Client: A tryptophan stands out in a loop at this site. What protein does it belong to?

Consultant: A DUF5060 domain-containing protein from the PVC group, possibly just one domain of it. The site is a stretch of strands bordered by loops.

Client: These are the sequences I have.

Target: MDFSMEFPSGPWTGFYNYRNSARKHRMDLVLSFSNHVVSGDGRDDIGPFFIAGRFDETNGECYWTKTYIGGHDVYYRGFREGKGIWGLWELPHESGGFHIWPLGEAEGEQDYESADEPAPVEAVNA

Starting minibinder: LPLNFREMVALMREYIKENGKKFDREEFVAKYGDKFDEHTKKLLKNEDALDELGEQVIERVKKEQ

A model of the two together, with the target as the first chain:
């Protein structure tokens, strides 16, 4: 839906981090927000992925599954704050944070890391 | 009405401000854990994720100074 100022469709950028780590792993996404559904695709240091989930304009919350192509699912929960969305990602035995914003906006830290950290435990073929 | 995830984060933010910019997970869950909706309660069972959220909220509270 193109009427919400808080959930603009289009390119987004940001990072995820593992719990207890300040390293930021860049991720780039193209997201569509319409009729309470968020969908899209992206890429980070593990690989390409799809996004499918929901958002709520009245409270700014969003929840989605990130599915790595040929790989595993990661569960995301977050909310709009400022110009971006931040929150948590979860696997059965691992978790961390994330922060994304529309491309061209500056939100959290800009100090990204390359993919030199181990894949999450559940990432058998990511 | 049960509190959702964003409302839990807001409550956690106030808790951290009032408790010296620290997050005691066990105390927070003991005080507030029954107030949240079922989706949010599932997060409370993931201690690592809840601790990570606490650290992110602490960082944000510090930046409000």
């Amino acid at each position: 839906m193109d009427f919400s100022m808080e959930f603009p469709s289009g390119p987004w950028t940001g990072f995820y981090n593992y719990r207890n780590s300040a390293r930021k792993h860049r991720m780039d996404l193209v997201l569509s927000f319409s009729n309470h559904v968020v969908s899209g695709d992206g890429r980070d240091d593990i690989g390409p992925f799809f996004i499918a989930g929901r958002f709520d304009e009245t409270n700014g919350e969003c929840y989605w599954t990130k599915t790595y192509i040929g790989g595993h699912d990661v569960y995301y929960r977050g909310f709009r704050e400022g110009k971006g969305i931040w929150g948590l990602w979860e696997l059965p035995h691992e978790s961390g944070g994330f922060h994304i914003w529309p491309l061209g906006e500056a939100e959290g830290e800009q100090d990204y890391e390359s993919a030199d950290e181990p894949a999450p435990v559940e990432a058998v073929n990511a | 009405l049960p509190l959702n995830f964003r409302e839990m984060v807001a409550l956690m933010r106030e808790y951290i401000k009032e408790n010296g910019k620290k997050f005691d997970r066990e105390e927070f869950v003991a005080k507030y854990g029954d107030k949240f909706d079922e989706h949010t309660k599932k997060l409370l069972k993931n201690e690592d994720a809840l601790d990570e959220l606490g650290e992110q909220v602490i960082e944000r509270v510090k930046k409000e100074q």

Consultant: That tryptophan is target W86, and the binder's first and fourth helices both reach it. Every structure and binding change here is a computer prediction, not a measurement.

Client: What does H39R do in the binder's third helix?

Consultant: Predicted binding is improved, so it carries forward. Histidine rests against target Y63 and makes a backbone hydrogen bond to target R77. Arginine keeps both and adds hydrogen bonds to the target's Y63 and Y75, probably thanks to its longer reach.

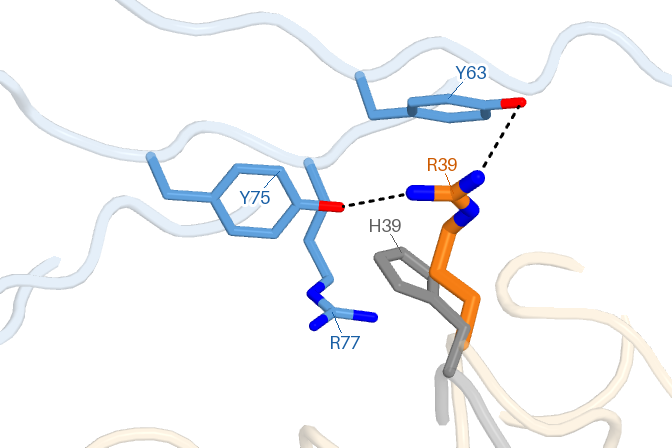
H39R beside target Y63, Y75 and R77, with the old side chain gray, the new one orange and target residues blue. Each close-up shows one of several predicted models, with close polar atoms joined by dashes; a bond that most other predictions lack is treated as absent in the text.

Client: And R13N, in the first helix?

Consultant: Computed binding goes down. Arginine forms a salt bridge with target E81, whereas the shorter, neutral asparagine finds no stable partner. Binder R60 also loses its hydrogen bond to target H99. R13 stays.

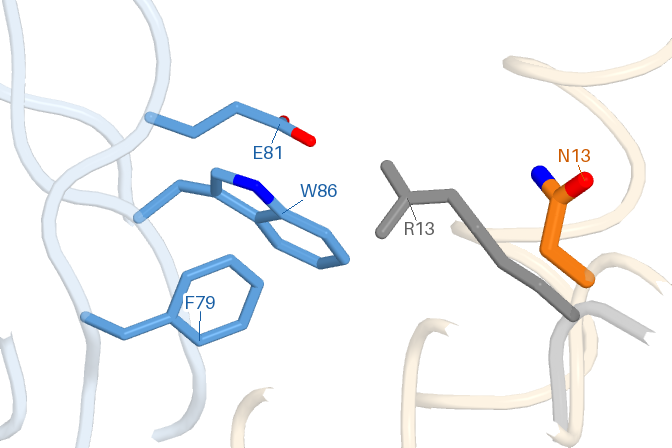
R13N near target F79, E81 and W86.

Client: How about L53F, in the fourth helix?

Consultant: It falls far behind in the prediction. Phenylalanine keeps leucine's contacts with target W86 and L88 and adds G87, but binder A49 leaves target E90 and binder E52 leaves L88. The ring may be too bulky, displacing its neighbors.

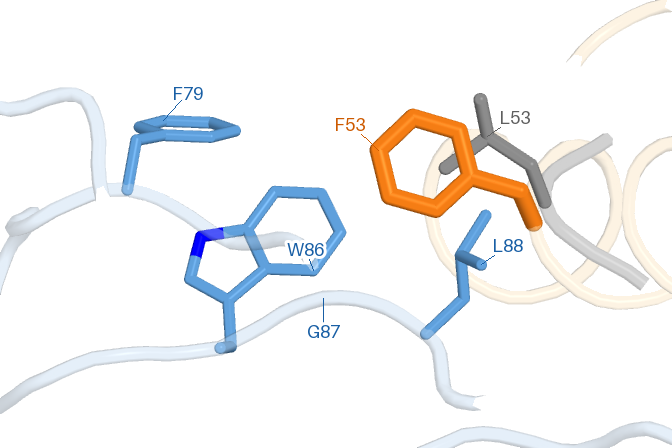
L53F with target F79, W86, G87 and L88.

Client: What happens with R39M?

Consultant: Predicted binding is sharply reduced. Methionine still lies against target Y63 and keeps the backbone bond to R77, but gives up the hydrogen bonds to Y63 and Y75.

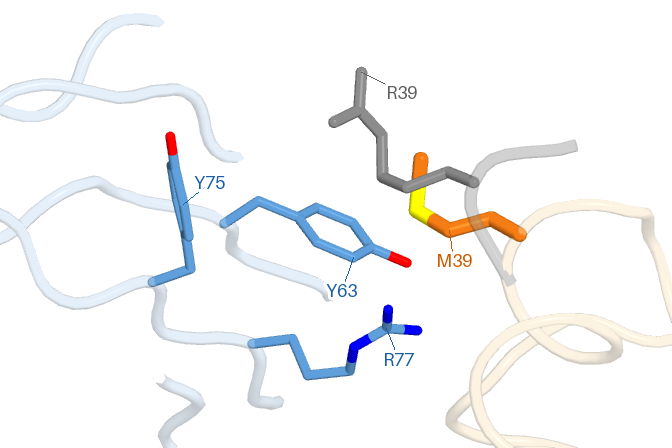
R39M beside target Y63, Y75 and R77.

Client: And R39N?

Consultant: Predicted binding is essentially unchanged, and the best design so far keeps arginine. Asparagine retains and loses the same contacts as methionine, so the missing hydrogen bonds cannot alone explain methionine's result. Polarity may matter, but the contacts don't settle it.

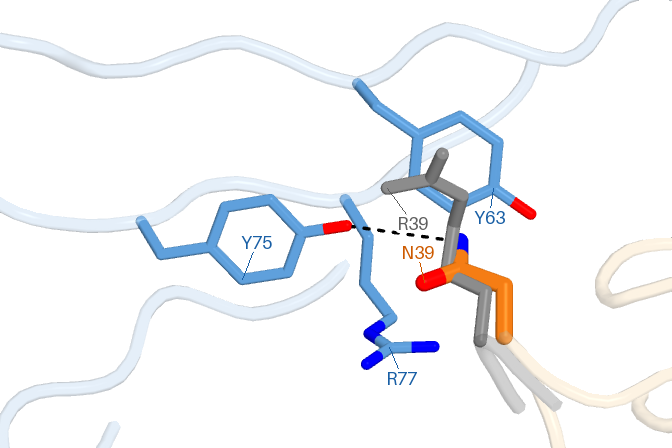
R39N beside target Y63, Y75 and R77.

Client: What about R6L, in the first helix?

Consultant: Computed binding drops steeply. Arginine touches target F79 and hydrogen-bonds to the backbone of target N59. Leucine touches N59, E61 and F79, and its backbone bonds to E61, but its side chain cannot donate a hydrogen bond. That N59 bond may be worth more than the added packing.

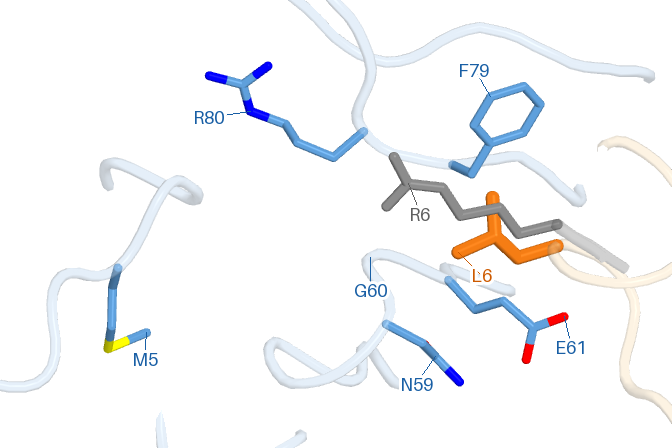
R6L among target M5, N59, E61 and F79.

Client: Suppose L43R/E52S go in together?

Consultant: The pair is predicted to weaken binding greatly. Binder L43 nestles against target R77 and L88. Arginine there bonds to Y75 and forms a salt bridge with E90, but leaves L88 and brings positive charge close to R77. Serine at binder position 52 trades a hydrogen bond to target N17 for one to S95, and also loses L88. Either mutation could be responsible.

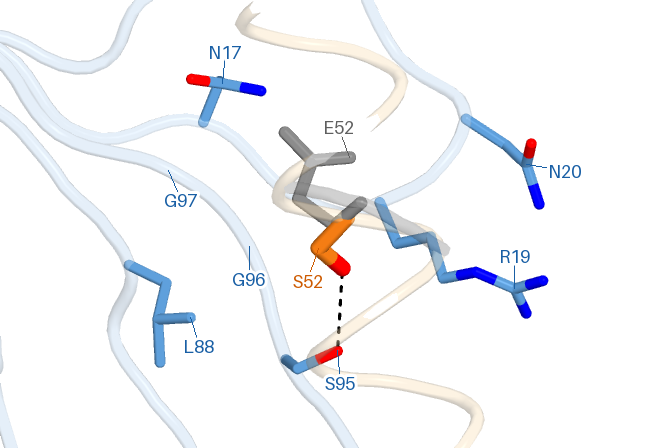
E52S near target N17, R19, L88 and S95.

Client: And E52T alone?

Consultant: That comes out ahead in the prediction and joins H39R in the best design so far. Threonine also swaps target N17 for S95, but maintains contact with R19, L88 and G96. A small polar residue with a methyl group seems to fit here. Elsewhere, binder R39 gains a salt bridge with target E61, which may contribute.

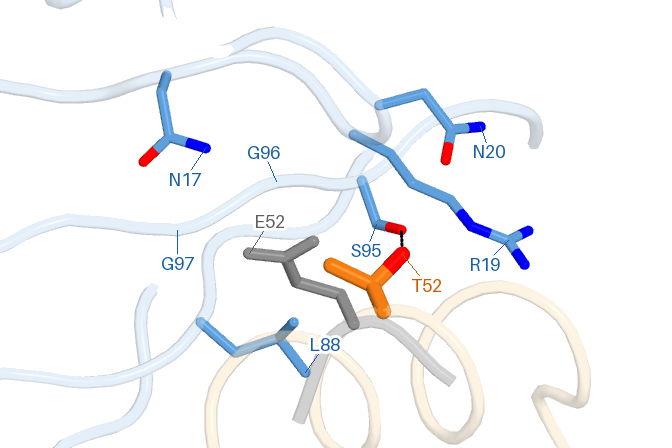
E52T near target N17, R19, L88, S95 and G96.

Client: How does F5W/R60Y fare?

Consultant: Predicted binding is much reduced. At binder position 5, tryptophan meets the same target residues as phenylalanine: E61, R77, G78 and F79. At position 60, tyrosine retains arginine's contact with target W86 and hydrogen bond to H99. The contacts offer little explanation; added bulk or lost charge could matter, and this variant cannot separate them.

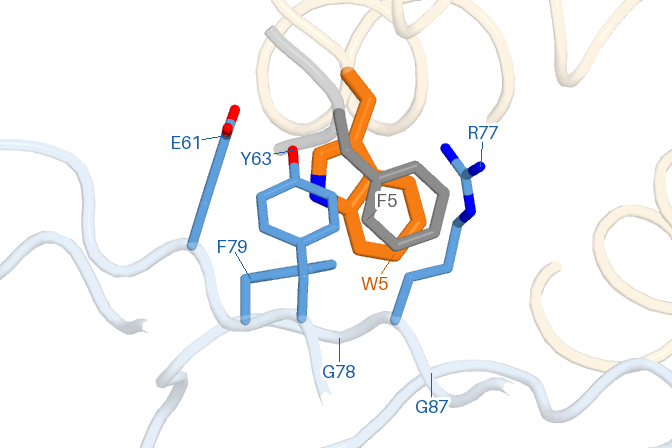
F5W against target E61, R77, G78 and F79.

Client: What does R39Y do?

Consultant: Computed binding goes down a long way. Tyrosine lies against target Y63, Y75 and R77 and hydrogen-bonds to Y75, but forfeits the E61 salt bridge and the Y63 hydrogen bond. A rigid, neutral ring seems a poor substitute for a flexible, charged side chain here.

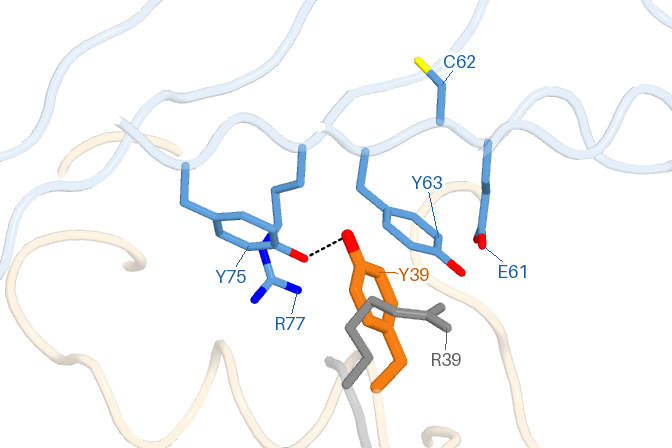
R39Y with target E61, Y63, Y75 and R77.

Client: And Q56P, in the fourth helix?

Consultant: It lands far behind in the prediction. Glutamine touches target W86 and hydrogen-bonds to the backbone of G87. With proline, the binder cannot be placed reliably, so its contacts are unknown. Proline lacks a backbone amide hydrogen and probably disrupts the helix.

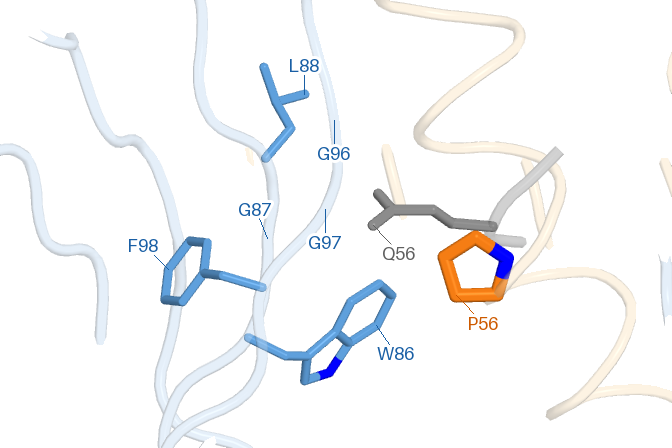
Q56P near target W86, G87 and L88.

Client: What about N46H/Q56L?

Consultant: This variant is predicted to strengthen binding, and both mutations carry forward. In a binder loop, histidine keeps asparagine's hydrogen bond to target E90, settles against E90 and P92, and bonds to the backbone of L91 and P92. Leucine gives up glutamine's contacts with target W86 and G87 to lie over G97, where the absent side chain may leave room for it. Neither mutation can be credited alone.

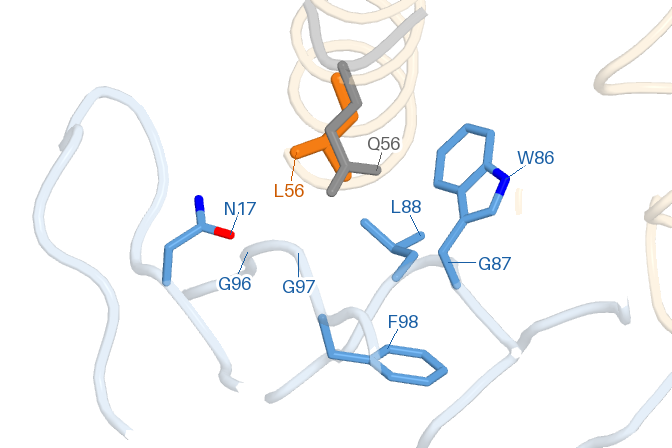
Q56L near target W86, G87 and G97.

Client: How does T52H compare?

Consultant: Predicted binding is reduced. Histidine stays against target R19 and G96 but loses L88 and the S95 hydrogen bond. Binder H46 also lets go of target L91 and P92, suggesting that the larger ring shifts this edge of the interface. Threonine stays.

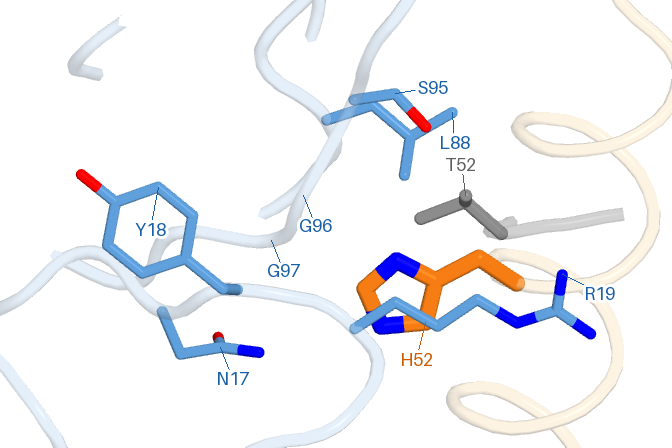
T52H near target R19, L88, S95 and G96.

Client: And H46W/D51Y?

Consultant: Computed binding falls heavily. Tryptophan keeps only the contact with target P92, losing histidine's hydrogen bonds to E90 and the loop backbone. Tyrosine, in the fourth helix, leans against target R19, which aspartate only grazes. The lost bonds are a plausible cause, though the two effects are entangled.

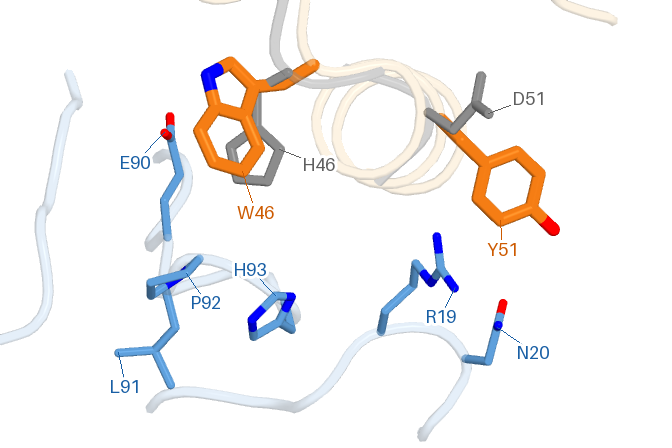
H46W/D51Y with target R19, E90, L91 and P92.

Client: What happens with R60L, in the fourth helix?

Consultant: It is predicted to weaken binding considerably. Leucine still touches target W86 but cannot hydrogen-bond to H99. Binder F5 also slips away from target E61, and binder H46 fits less closely against E90.

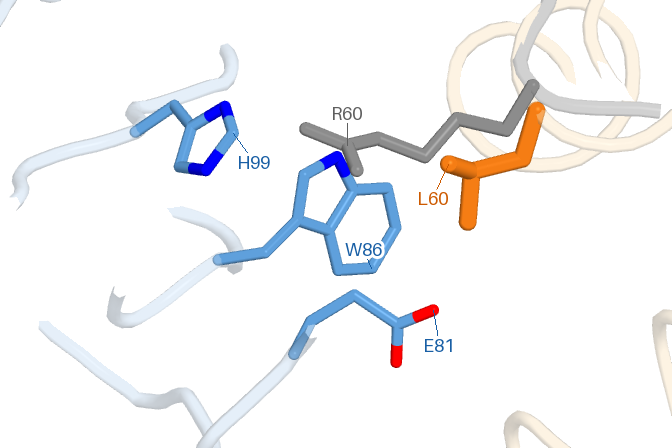
R60L near target E81, W86 and H99.

Client: How about R39N/D48S?

Consultant: The pair comes out behind in the prediction. Asparagine keeps only the backbone bond to target R77, losing E61 and Y63. At binder position 48, serine just brushes target R19 and S95, as aspartate does. R39N made little difference earlier, but arginine now has a salt bridge to lose. That may explain the drop, although D48S could contribute.

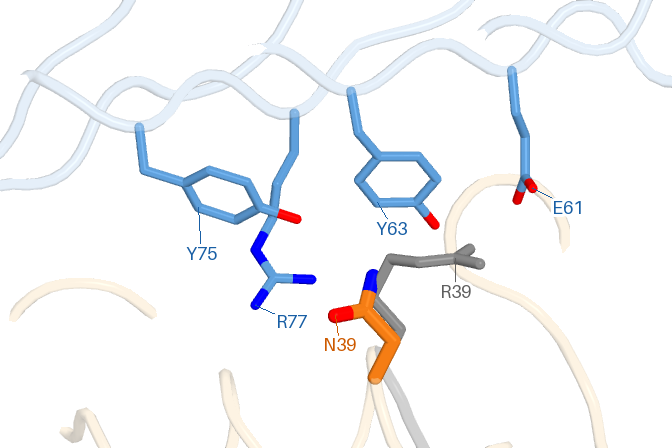
R39N with target E61, Y63, Y75 and R77.

Client: And R60F?

Consultant: Predicted binding is greatly reduced. Like leucine, phenylalanine keeps target W86 and loses the H99 bond. Tyrosine retained that bond in a paired variant that also fell behind, so arginine's charge, which can interact favorably with a tryptophan ring, may matter too.

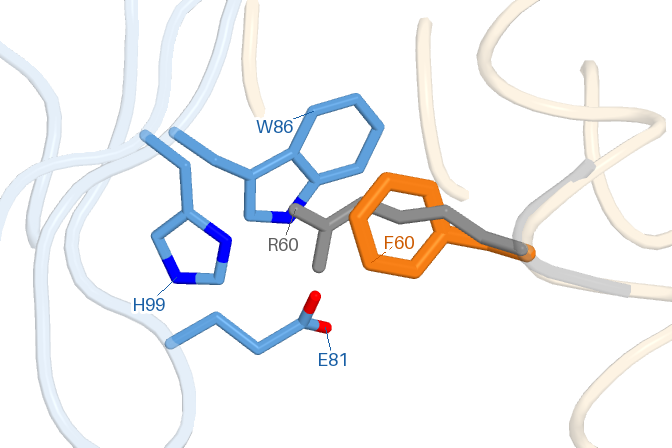
R60F near target E81, W86 and H99.

Client: What does R6K/T40R do?

Consultant: Computed binding goes down sharply. Lysine keeps target F79 but loses M5 and the bond to the N59 backbone, a bond leucine also lacks. In the third helix, T40 hardly reaches target E61 and R77. Arginine there forms a salt bridge with E61, while binder R39 and L43 lose their contacts with R77. Either mutation could account for the drop.

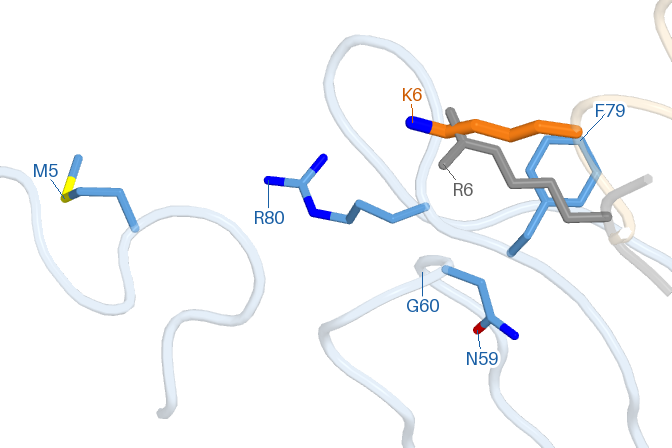
R6K near target M5, N59 and F79.

Client: Which design is best overall?

Consultant: The one carrying H39R/N46H/E52T/Q56L. Its predicted binding is far better than the start's, and its interface is modelled with confidence.

Final sequence: LPLNFREMVALMREYIKENGKKFDREEFVAKYGDKFDERTKKLLKHEDALDTLGELVIERVKKEQ

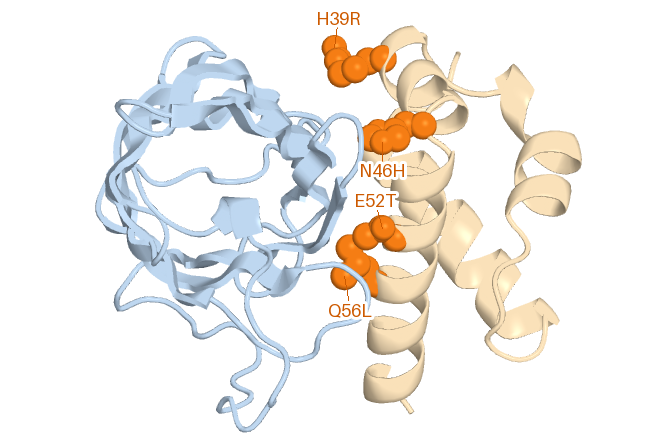
The whole final complex, with the target pale blue, the binder pale orange and side chains that differ from the start as orange spheres.

Client: So what does this target want from a binder?

Consultant: The predictions favor a hydrophobic center ringed by specific polar contacts. In the best design, binder F5, V9, L43 and L53 cover the patch around target F79, W86 and L88. Around it, they favor arginine at binder position 6 for the target's N59 backbone, at 13 for E81, at 39 for E61 and Y63, and at 60 for W86 and H99. Position 52 suits a small threonine that touches target L88 and bonds to S95. Histidine at 46, engaging the target from E90 to P92, and leucine at 56, over G97, are favored as a pair.

The predictions disfavor hydrophobic replacements for the arginines at 6, 39 and 60, rings at 52 or 53, and proline within the fourth helix. Placing arginine at 43, next to target R77, also looks risky, though that evidence comes from a paired variant.